# An antibody Fv against a GFA family protein

The site posed a problem of mixed chemistry. Leucines and prolines offered greasy surface, but they lay among acidic side chains, a lysine and loops with exposed backbone. A binder had to cover the nonpolar parts without leaving polar groups buried and unpaired.

The target was a GFA family protein from Gammaproteobacteria, possibly a single domain of it: MKQQAKCLCGKVSITVSGKPELSIVCNCTNCQRRTGSPFAAILYFPDNQVVAQSGETKSYQFRVESGNTNTTFFCPDCGSTVFFRVDLFQGQTGIAAGCFNDPDIPMPAASAWTKSKYRWVQFPEDLLLLEKQVPSHTSV

The starting Fv was: VH: EVQLVESGGGLVQPGGSLRLSCAASGFNFLWFRMHWVRQAPGKGLEWVASINIGQDKKYYADSVKGRFTISADTSKNTAYLQMNSLRAEDTAVYYCARSSGSYLSYWGQGTLVTVSS VL: DIQMTQSPSSLSASVGDRVTITCRASQRLSDNYSVAWYQQKPGKAPKLLIYSNSYLDSGVPSRFSGSRSGTDFTLTISSLQPEDFATYYCQQSYRYVFFTFGQGTKVEIK

This is the structural model for those sequences.
Amino acid sequence: MKQQAKCLCGKVSITVSGKPELSIVCNCTNCQRRTGSPFAAILYFPDNQVVAQSGETKSYQFRVESGNTNTTFFCPDCGSTVFFRVDLFQGQTGIAAGCFNDPDIPMPAASAWTKSKYRWVQFPEDLLLLEKQVPSHTSV
Amino acid sequence: EVQLVESGGGLVQPGGSLRLSCAASGFNFLWFRMHWVRQAPGKGLEWVASINIGQDKKYYADSVKGRFTISADTSKNTAYLQMNSLRAEDTAVYYCARSSGSYLSYWGQGTLVTVSS
Amino acid sequence: DIQMTQSPSSLSASVGDRVTITCRASQRLSDNYSVAWYQQKPGKAPKLLIYSNSYLDSGVPSRFSGSRSGTDFTLTISSLQPEDFATYYCQQSYRYVFFTFGQGTKVEIK
Repeated sequence: MKQQAKCLCGKVSITVSGKPELSIVCNCTNCQRRTGSPFAAILYFPDNQVVAQSGETKSYQFRVESGNTNTTFFCPDCGSTVFFRVDLFQGQTGIAAGCFNDPDIPMPAASAWTKSKYRWVQFPEDLLLLEKQVPSHTSV
Repeated sequence: EVQLVESGGGLVQPGGSLRLSCAASGFNFLWFRMHWVRQAPGKGLEWVASINIGQDKKYYADSVKGRFTISADTSKNTAYLQMNSLRAEDTAVYYCARSSGSYLSYWGQGTLVTVSS
Repeated sequence: DIQMTQSPSSLSASVGDRVTITCRASQRLSDNYSVAWYQQKPGKAPKLLIYSNSYLDSGVPSRFSGSRSGTDFTLTISSLQPEDFATYYCQQSYRYVFFTFGQGTKVEIK
């Protein structure tokens, strides 16, 4: 099954097939600042599940505390960040969950960087909480 | 490639004990939950136990609570199910499975546990 | 705890038929909970077909679809193929653990 994520104006889109490898919310301060929200909600897909991409993007690259590099891709017209590539998750594309506009997208498996979580944000009782950064989900 | 390989099944007497292992590869345990699901011969699927490894939280079905213990060794990327006080009704194929949400995206091949005199 | 009642328990159908399997939850689920569907062939582990009510897993043919209406969840095979002979299970998680499975539906090719 294919799912399409779009920027606010619709000019940038990315289409994936199949299930995400990881669905998370991230409470780190970089995610808070870049989204303007208490957390980012992100679905990560292996690159081979990205089946279409349309529209011109601009990118912004930055280094996180661990030394890893994150690259965001956003629509130059409306400013929405739609997808990302992060060194921590080699071979994967992160997609902003809100760009799917689908309340039925998969529930997050984990809440990352809870040490910077806004105090009034409450997650489901049994959600996996990661206080700080852990090794890549693809590391063995 | 994500792989899950169960081992440790076999024939055991009622009241006996057995330890199942689930060796995982292709992913890091800390990002996911691991589960045991069993299937009695000719029957449906029954969830048995889950572990949230990052928080060392463990969950059990009522049918096994107090008799079974789920655990994990992150250095070996392996989950375990210690089964004590085994009963005939525990006879089943035991699958380990990984979730990243509310669905079981990867399953092992299963290991048969037979509890019989 | 939420019970999943799956129907029918078995069915026979011909290649090309439309097959519908229903799974009913014992109480209303919040919109935050999902249902998954699994296919299991004899002697094999279950395989995920559908997650989050209606999303096909990678490699699953488009003849499979899932839907939800209230407490009723439906798996449909629009045109049954010989390789679809299997037992199908629905699965509901009240949370991220405590999974509840339907009792299964055996699909036999006529």

All structures and binding effects described here were computed, not measured. Binder residues are marked HC (heavy chain) or LC (light chain) and numbered sequentially along each chain; unmarked residues belong to the target. Each round was built on and compared with the template, the best design up to then.

## CDR-L2 and the heavy-chain loops

Round 1 put phenylalanine in place of LC Tyr55 and threonine in place of LC Val97, and the design was predicted to bind more weakly. In CDR-L2, LC Tyr55 had rested against Met1, Gln3 and Asp104 and hydrogen-bonded to Asp102, while LC Val97 in CDR-L3 only grazed Asp126. The variant could not be placed reliably, so its contacts were unknown.

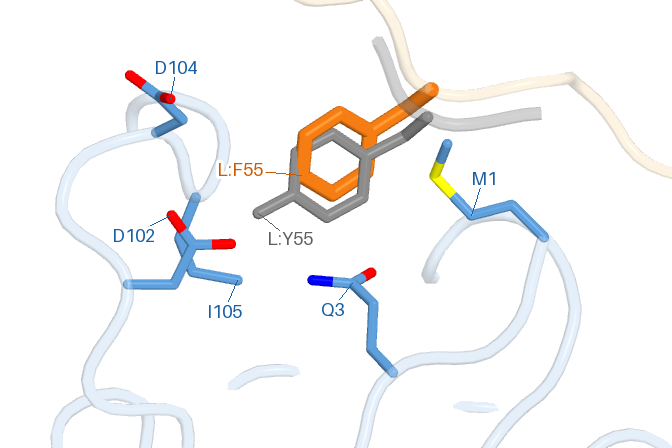
Phenylalanine in place of LC Tyr55 near Met1, Gln3, Asp102 and Asp104, with the old side chain gray, the new one orange and target residues blue. Dashes in these pictures mark polar contacts in a single prediction; the text goes by what most predictions agree on, which may be fewer bonds.

Round 2, with histidine in place of HC Arg33 and asparagine in place of HC Gln55, gave a large predicted loss. HC Arg33 had bonded to the Asp126 backbone, and HC Gln55 to the Leu129 backbone while lying against Leu128 and Leu129. Shorter side chains might have fallen short of these partners, but no dependable model emerged to say which.

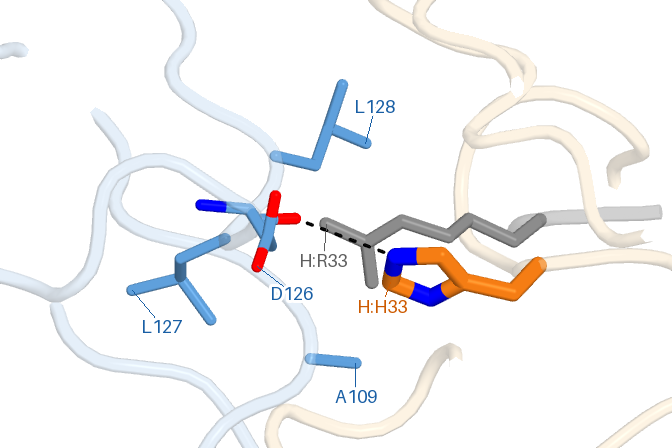
Histidine in place of HC Arg33, with Asp126, Leu127 and Leu128.

In round 3, phenylalanine in place of LC Tyr55, now alone, underperformed in silico. Its binding geometry was again uncertain. The swap removed only a hydroxyl group, so the hydrogen bond to Asp102 was probably worth having.

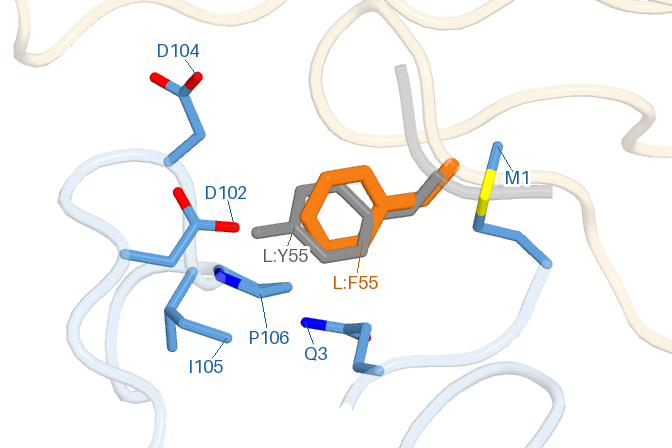
Phenylalanine in place of LC Tyr55, with Asp102, Asp104 and Ile105.

Leucine in place of HC Phe27 and methionine in place of LC Tyr51, in round 4, were expected to reduce affinity sharply. HC Phe27 had merely brushed the target's C-terminal tail. LC Tyr51, a framework residue, had bonded to the Gly18 and Lys19 backbone and covered Pro20 and Pro106. Methionine lacked both ring and hydroxyl, which made it the likelier cause, though no trustworthy pose supported this.

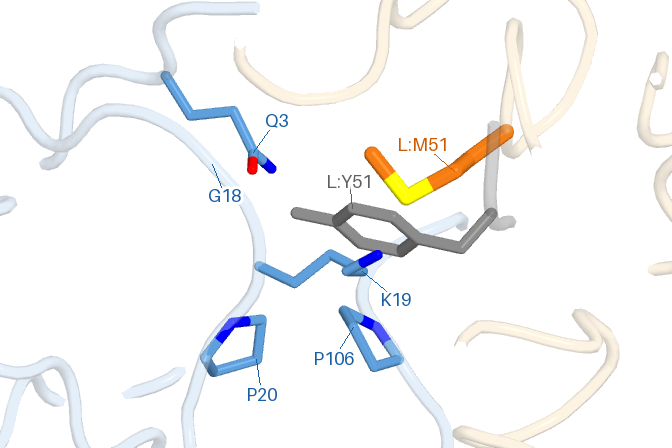
Methionine in place of LC Tyr51, with Gly18, Lys19, Pro20 and Pro106.

Round 5 placed proline in place of HC Ser100 and tryptophan in place of HC Tyr103, and was inferior by the score. Both original CDR-H3 residues had made only glancing contact, the serine near Glu21 and the tyrosine near Lys19. Added rigidity or bulk may have disturbed the loop, but the complex was too uncertain to tell.

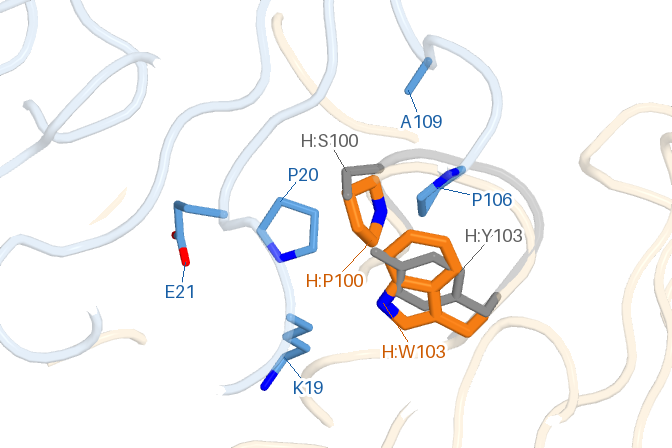
Proline in place of HC Ser100 and tryptophan in place of HC Tyr103, with Lys19, Pro20, Glu21 and Ala109.

## CDR-L1, CDR-L3 and the surrounding loops

Round 6 introduced arginine in place of LC Ser34 and threonine in place of LC Val97, and the design was predicted to bind more tightly. LC Ser34, in CDR-L1, had no lasting partner, whereas the long arginine bonded to the Asp104 backbone and lay against Met107. LC Thr97, similar in size to valine but polar, hydrogen-bonded to Asp126 through both side chain and backbone. These additions apparently outweighed the loss of the HC Arg98 salt bridge to Glu21 and of CDR-H3 packing on Lys19. Neither swap was tested alone, and both entered the template.

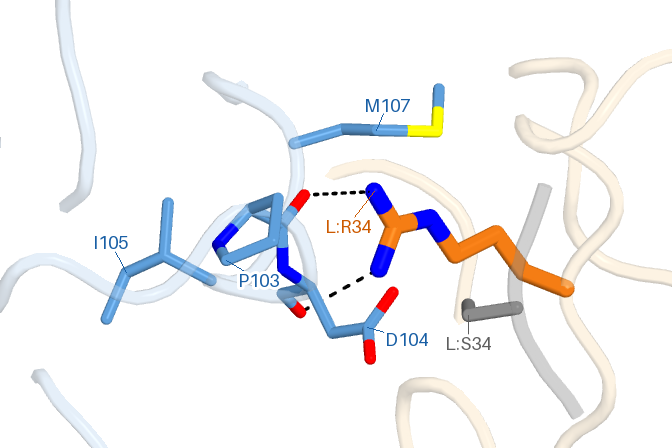
Arginine in place of LC Ser34, with Pro103, Asp104, Ile105 and Met107.

A large predicted loss followed in round 7, from tryptophan in place of HC Asn52 and valine in place of LC Ser93. HC Asn52 had sat against Leu128, and LC Ser93 at the fringe of Met107. Crowding was plausible, but the variant yielded no credible complex to inspect.

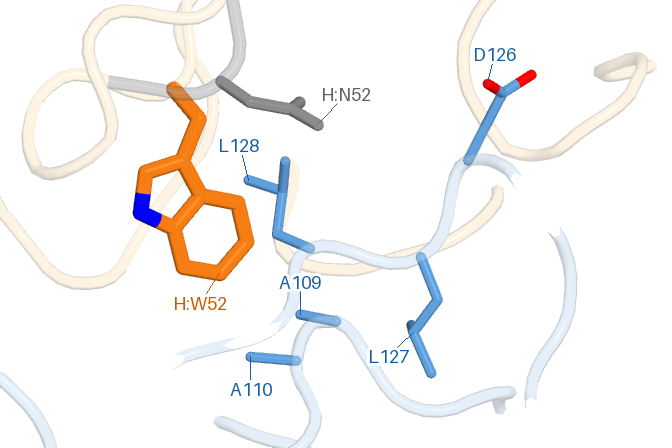
Tryptophan in place of HC Asn52, with Asp126, Leu127 and Leu128.

Round 8 tried leucine in place of HC Ser100, which underperformed badly in silico. The serine had no persistent target contact, and the variant's pose was unresolved, so contacts offered no explanation. Taken with round 5, the result hinted that CDR-H3 needed a small polar residue here.

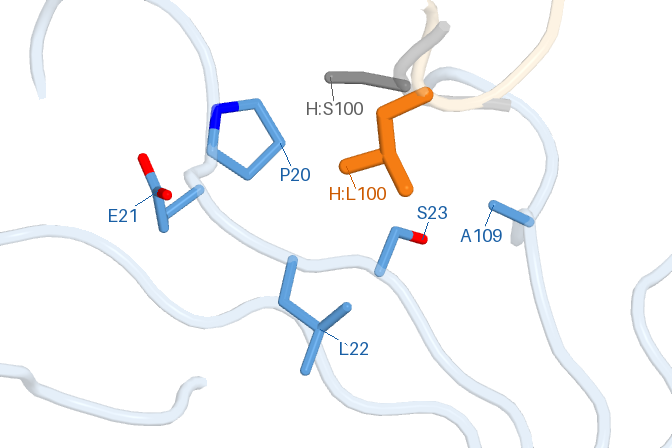
Leucine in place of HC Ser100, with Glu21, Leu22 and Ala109.

In round 9, isoleucine in place of both HC Tyr59 and LC Leu56 was expected to reduce affinity. LC Ile56 gained packing and a backbone hydrogen bond with Met1, which the leucine had scarcely reached, but HC Ile59 lost the tyrosine's contact with Asp126. The HC Arg98 salt bridge returned, while backbone bonds involving HC Asn28, LC Arg34 and LC Thr97 disappeared. The exchange seemed unfavorable overall.

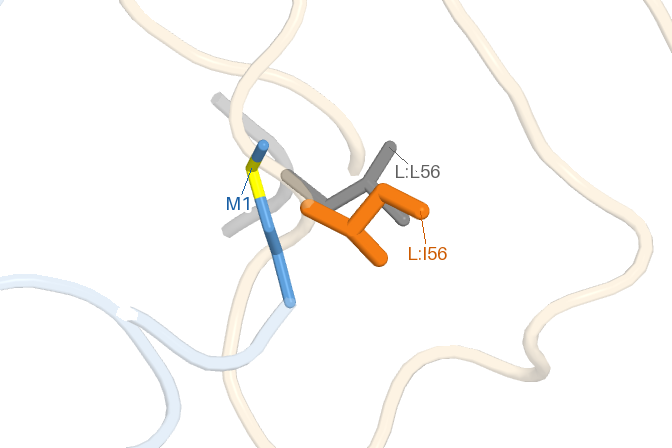
Isoleucine in place of LC Leu56, beside Met1.

## The Asp126 loop and the Lys19–Asp104 edge

Round 10 used histidine in place of HC Arg33, by itself, and was far superior by the score. Like arginine, the CDR-H1 histidine bonded to the Asp126 backbone, but its compact ring also settled against Leu128, a contact that HC Gln55 gave up. Nearby, HC Leu30 reached Val134 and HC Trp31 reached Ser136. A donor that could also pack seemed to suit this partly greasy spot, and HC His33 joined the template. In hindsight, HC Asn55 became the suspect in round 2, although that template had differed.

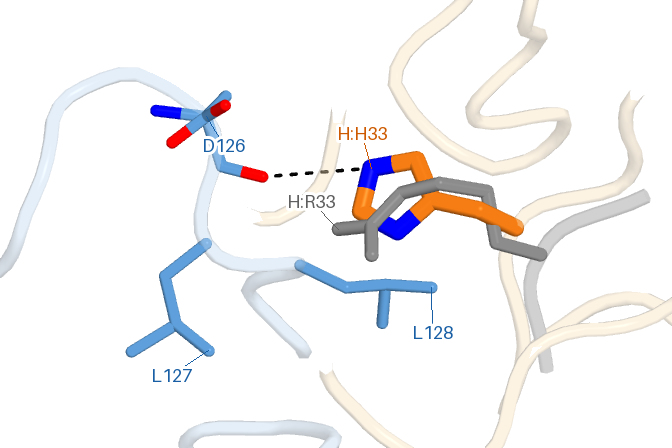
Histidine in place of HC Arg33, with Asp126, Leu127 and Leu128.

With leucine in place of LC Tyr96, the round 11 design was predicted to bind much more weakly. The CDR-L3 tyrosine had spanned Met107, Pro108, Pro124, Asp126 and Leu127 and bonded to the Pro108 backbone. Leucine kept part of this packing and touched Ala109, but lost both prolines and that bond. LC Arg34 also traded backbone bonds and Met107 packing for a salt bridge with Asp104. Hydrophobicity alone was apparently no substitute for a long ring with a polar tip.

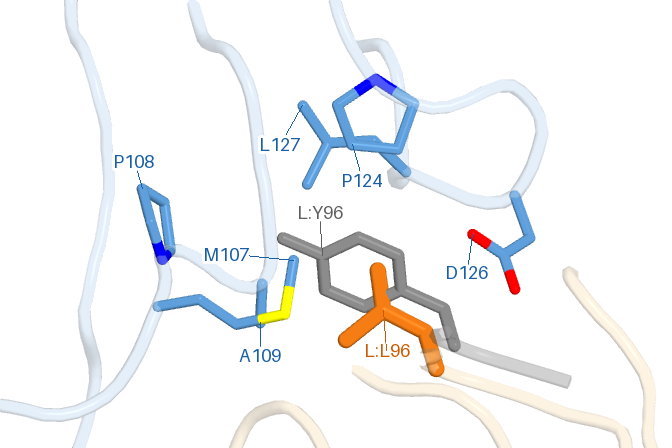
Leucine in place of LC Tyr96, with Met107, Pro108, Pro124 and Leu127.

Round 12 combined tyrosine in place of HC Phe32 with phenylalanine in place of LC Tyr55, for a large predicted loss. HC Tyr32 stayed on Leu22 and His137 and added a bond to the Glu21 backbone. LC Phe55 lost the Asp102 bond and contact with Met1, and LC Arg34 left Met107. The result echoed round 3, though the HC swap may have added a cost of its own.

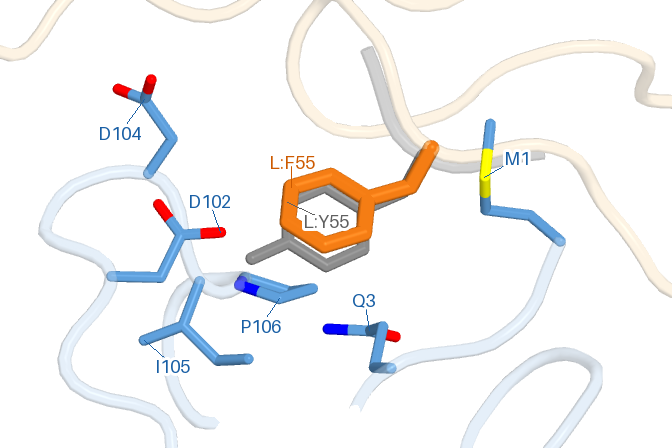
Phenylalanine in place of LC Tyr55, with Met1, Gln3, Asp102 and Asp104.

Glutamate in place of LC Asp57 and tyrosine in place of LC Ser93 made round 13 far inferior by the score. Glutamate preserved the salt bridge to Lys19, and tyrosine pressed against Met107, which serine had hardly met. However, LC Arg34 lost Met107 and its bond to the Ile105 backbone, and LC Ser52 left Pro106. The new ring may have displaced the arginine, but neither swap was isolated.

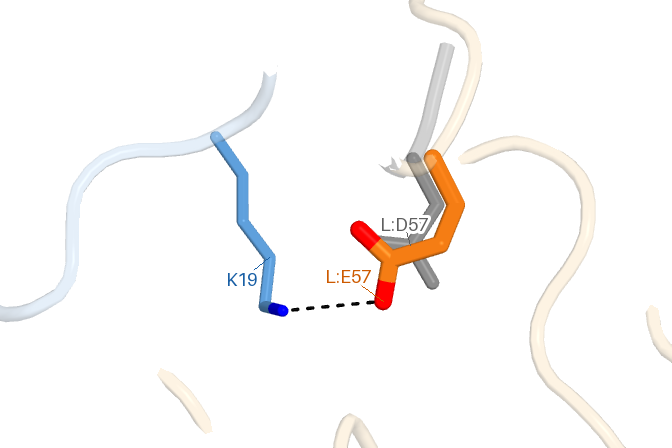
Glutamate in place of LC Asp57, beside Lys19.

## The target's tail and the acidic patches

Round 14 brought tryptophan in place of HC Asn28 and phenylalanine in place of HC Gln55, and was expected to reduce affinity greatly. HC Asn28 had paired backbone to backbone with the tail at His137 and Ser139, and HC Gln55 had bonded to the Leu129 backbone. Phenylalanine could not replace that amide, and tryptophan may have crowded the tail, but no reliable structure was obtained.

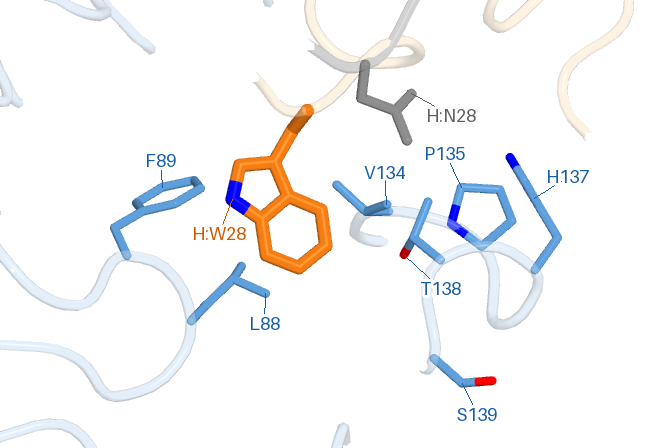
Tryptophan in place of HC Asn28, with Pro135, His137 and Ser139.

Round 15, with lysine in place of LC Ser54 and phenylalanine in place of LC Tyr55, outperformed the template in silico. The serine had only skimmed Met1, whereas lysine formed salt bridges with Asp102 and Asp104. LC Phe55 gave up the Asp102 bond and Pro106 but kept its other packing. The lysine plausibly took over as the partner of Asp102, making the hydroxyl dispensable. Lysine was never tried with the tyrosine retained, and both swaps were carried forward.

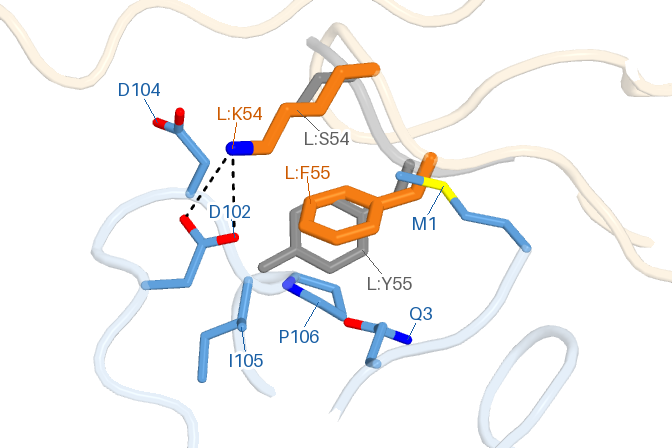
Lysine in place of LC Ser54 and phenylalanine in place of LC Tyr55, with Met1, Asp102 and Asp104.

Tryptophan in place of HC Phe27 gave a predicted loss in round 16. Where phenylalanine had been peripheral, tryptophan bonded to Glu21 and packed against Leu22, Phe89, Gln92, Ser136 and His137. Yet HC Asn28 exchanged its backbone bonds with His137 and Ser139 for a bond to Pro135, and HC Trp31 lost Ser136. The extra contact apparently did not repay the disturbance to the tail.

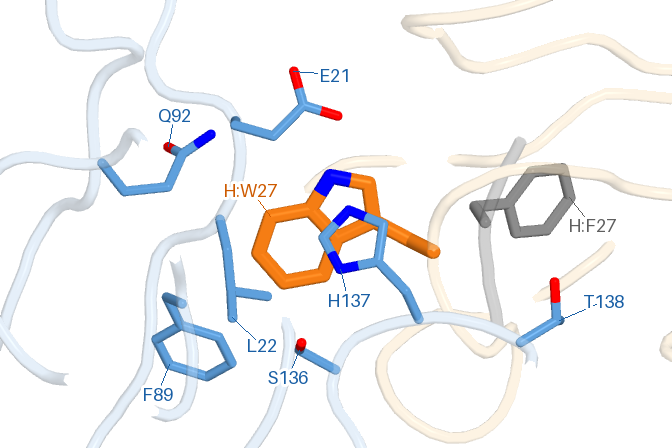
Tryptophan in place of HC Phe27, with Glu21, Leu22, Phe89 and His137.

In round 17, asparagine in place of HC Gly26 and lysine in place of LC Thr97 underperformed heavily in silico. HC Asn26 remained at the tail's edge, like the glycine. Despite its complementary charge, LC Lys97 hardly engaged Asp126 and lost the threonine's hydrogen bonds. HC Tyr59 also left Asp126, and LC Arg34 lost Ile105 and Met107. Fit probably mattered more than charge here, although replacing glycine could also have strained CDR-H1.

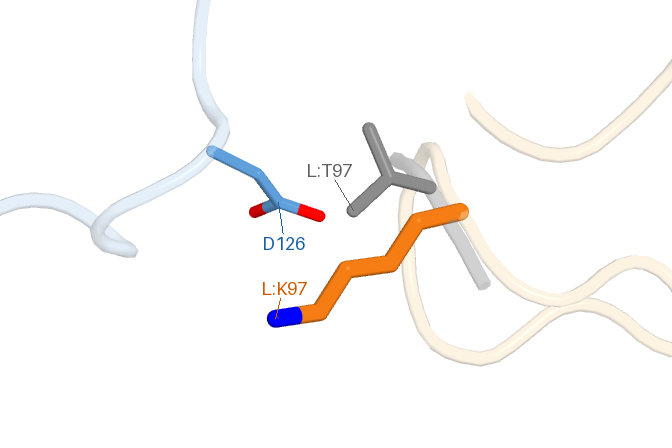
Lysine in place of LC Thr97, beside Asp126.

## What the target wants from a binder

The best design came from round 15 and carried HC His33 with LC Arg34, Lys54, Phe55 and Thr97. It had a confidently modelled interface and was predicted to bind far more tightly than the start: VH: EVQLVESGGGLVQPGGSLRLSCAASGFNFLWFHMHWVRQAPGKGLEWVASINIGQDKKYYADSVKGRFTISADTSKNTAYLQMNSLRAEDTAVYYCARSSGSYLSYWGQGTLVTVSS VL: DIQMTQSPSSLSASVGDRVTITCRASQRLSDNYRVAWYQQKPGKAPKLLIYSNKFLDSGVPSRFSGSRSGTDFTLTISSLQPEDFATYYCQQSYRYTFFTFGQGTKVEIK

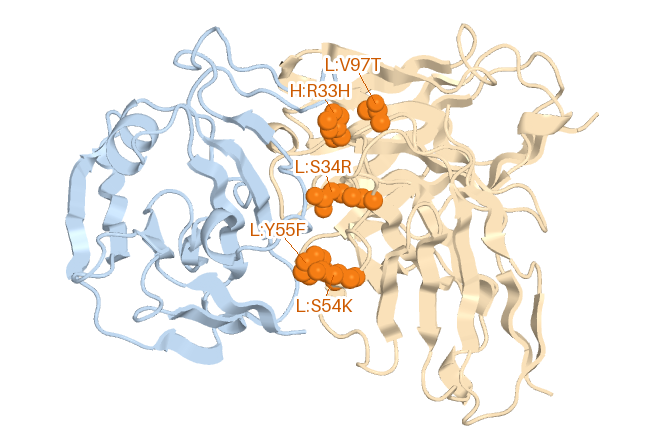
The final complex, with the target pale blue, the binder pale orange and side chains that differ from the start as orange spheres.

The predictions favored rings on the nonpolar patches, often with a donor for nearby backbone. LC Tyr96 served the surface around Pro108 and Pro124, HC His33 served Leu128 and Asp126, and LC Tyr51 lay on Lys19 and Pro106. HC Trp31, never varied, covered the patch formed by Leu22, Ile24, Phe89, Leu130 and Val134.

Along the Asp102–Met107 loop, they favored long cationic side chains at LC 34 and 54, with phenylalanine at LC 55 acceptable only alongside the lysine. Elsewhere they favored keeping well-placed polar residues: LC Thr97 at Asp126, LC Asp57 at Lys19, HC Gln55 at Leu129 and HC Asn28 along the tail. Much of that evidence came from paired swaps.

They disfavored leaving Asp102 unpartnered, trading the LC Tyr96 ring for leucine, and adding bulk at HC 27 or HC 100, and possibly at HC 52 or LC 93. New contacts tended to be poor value when they came at the expense of established hydrogen bonds to the target's backbone.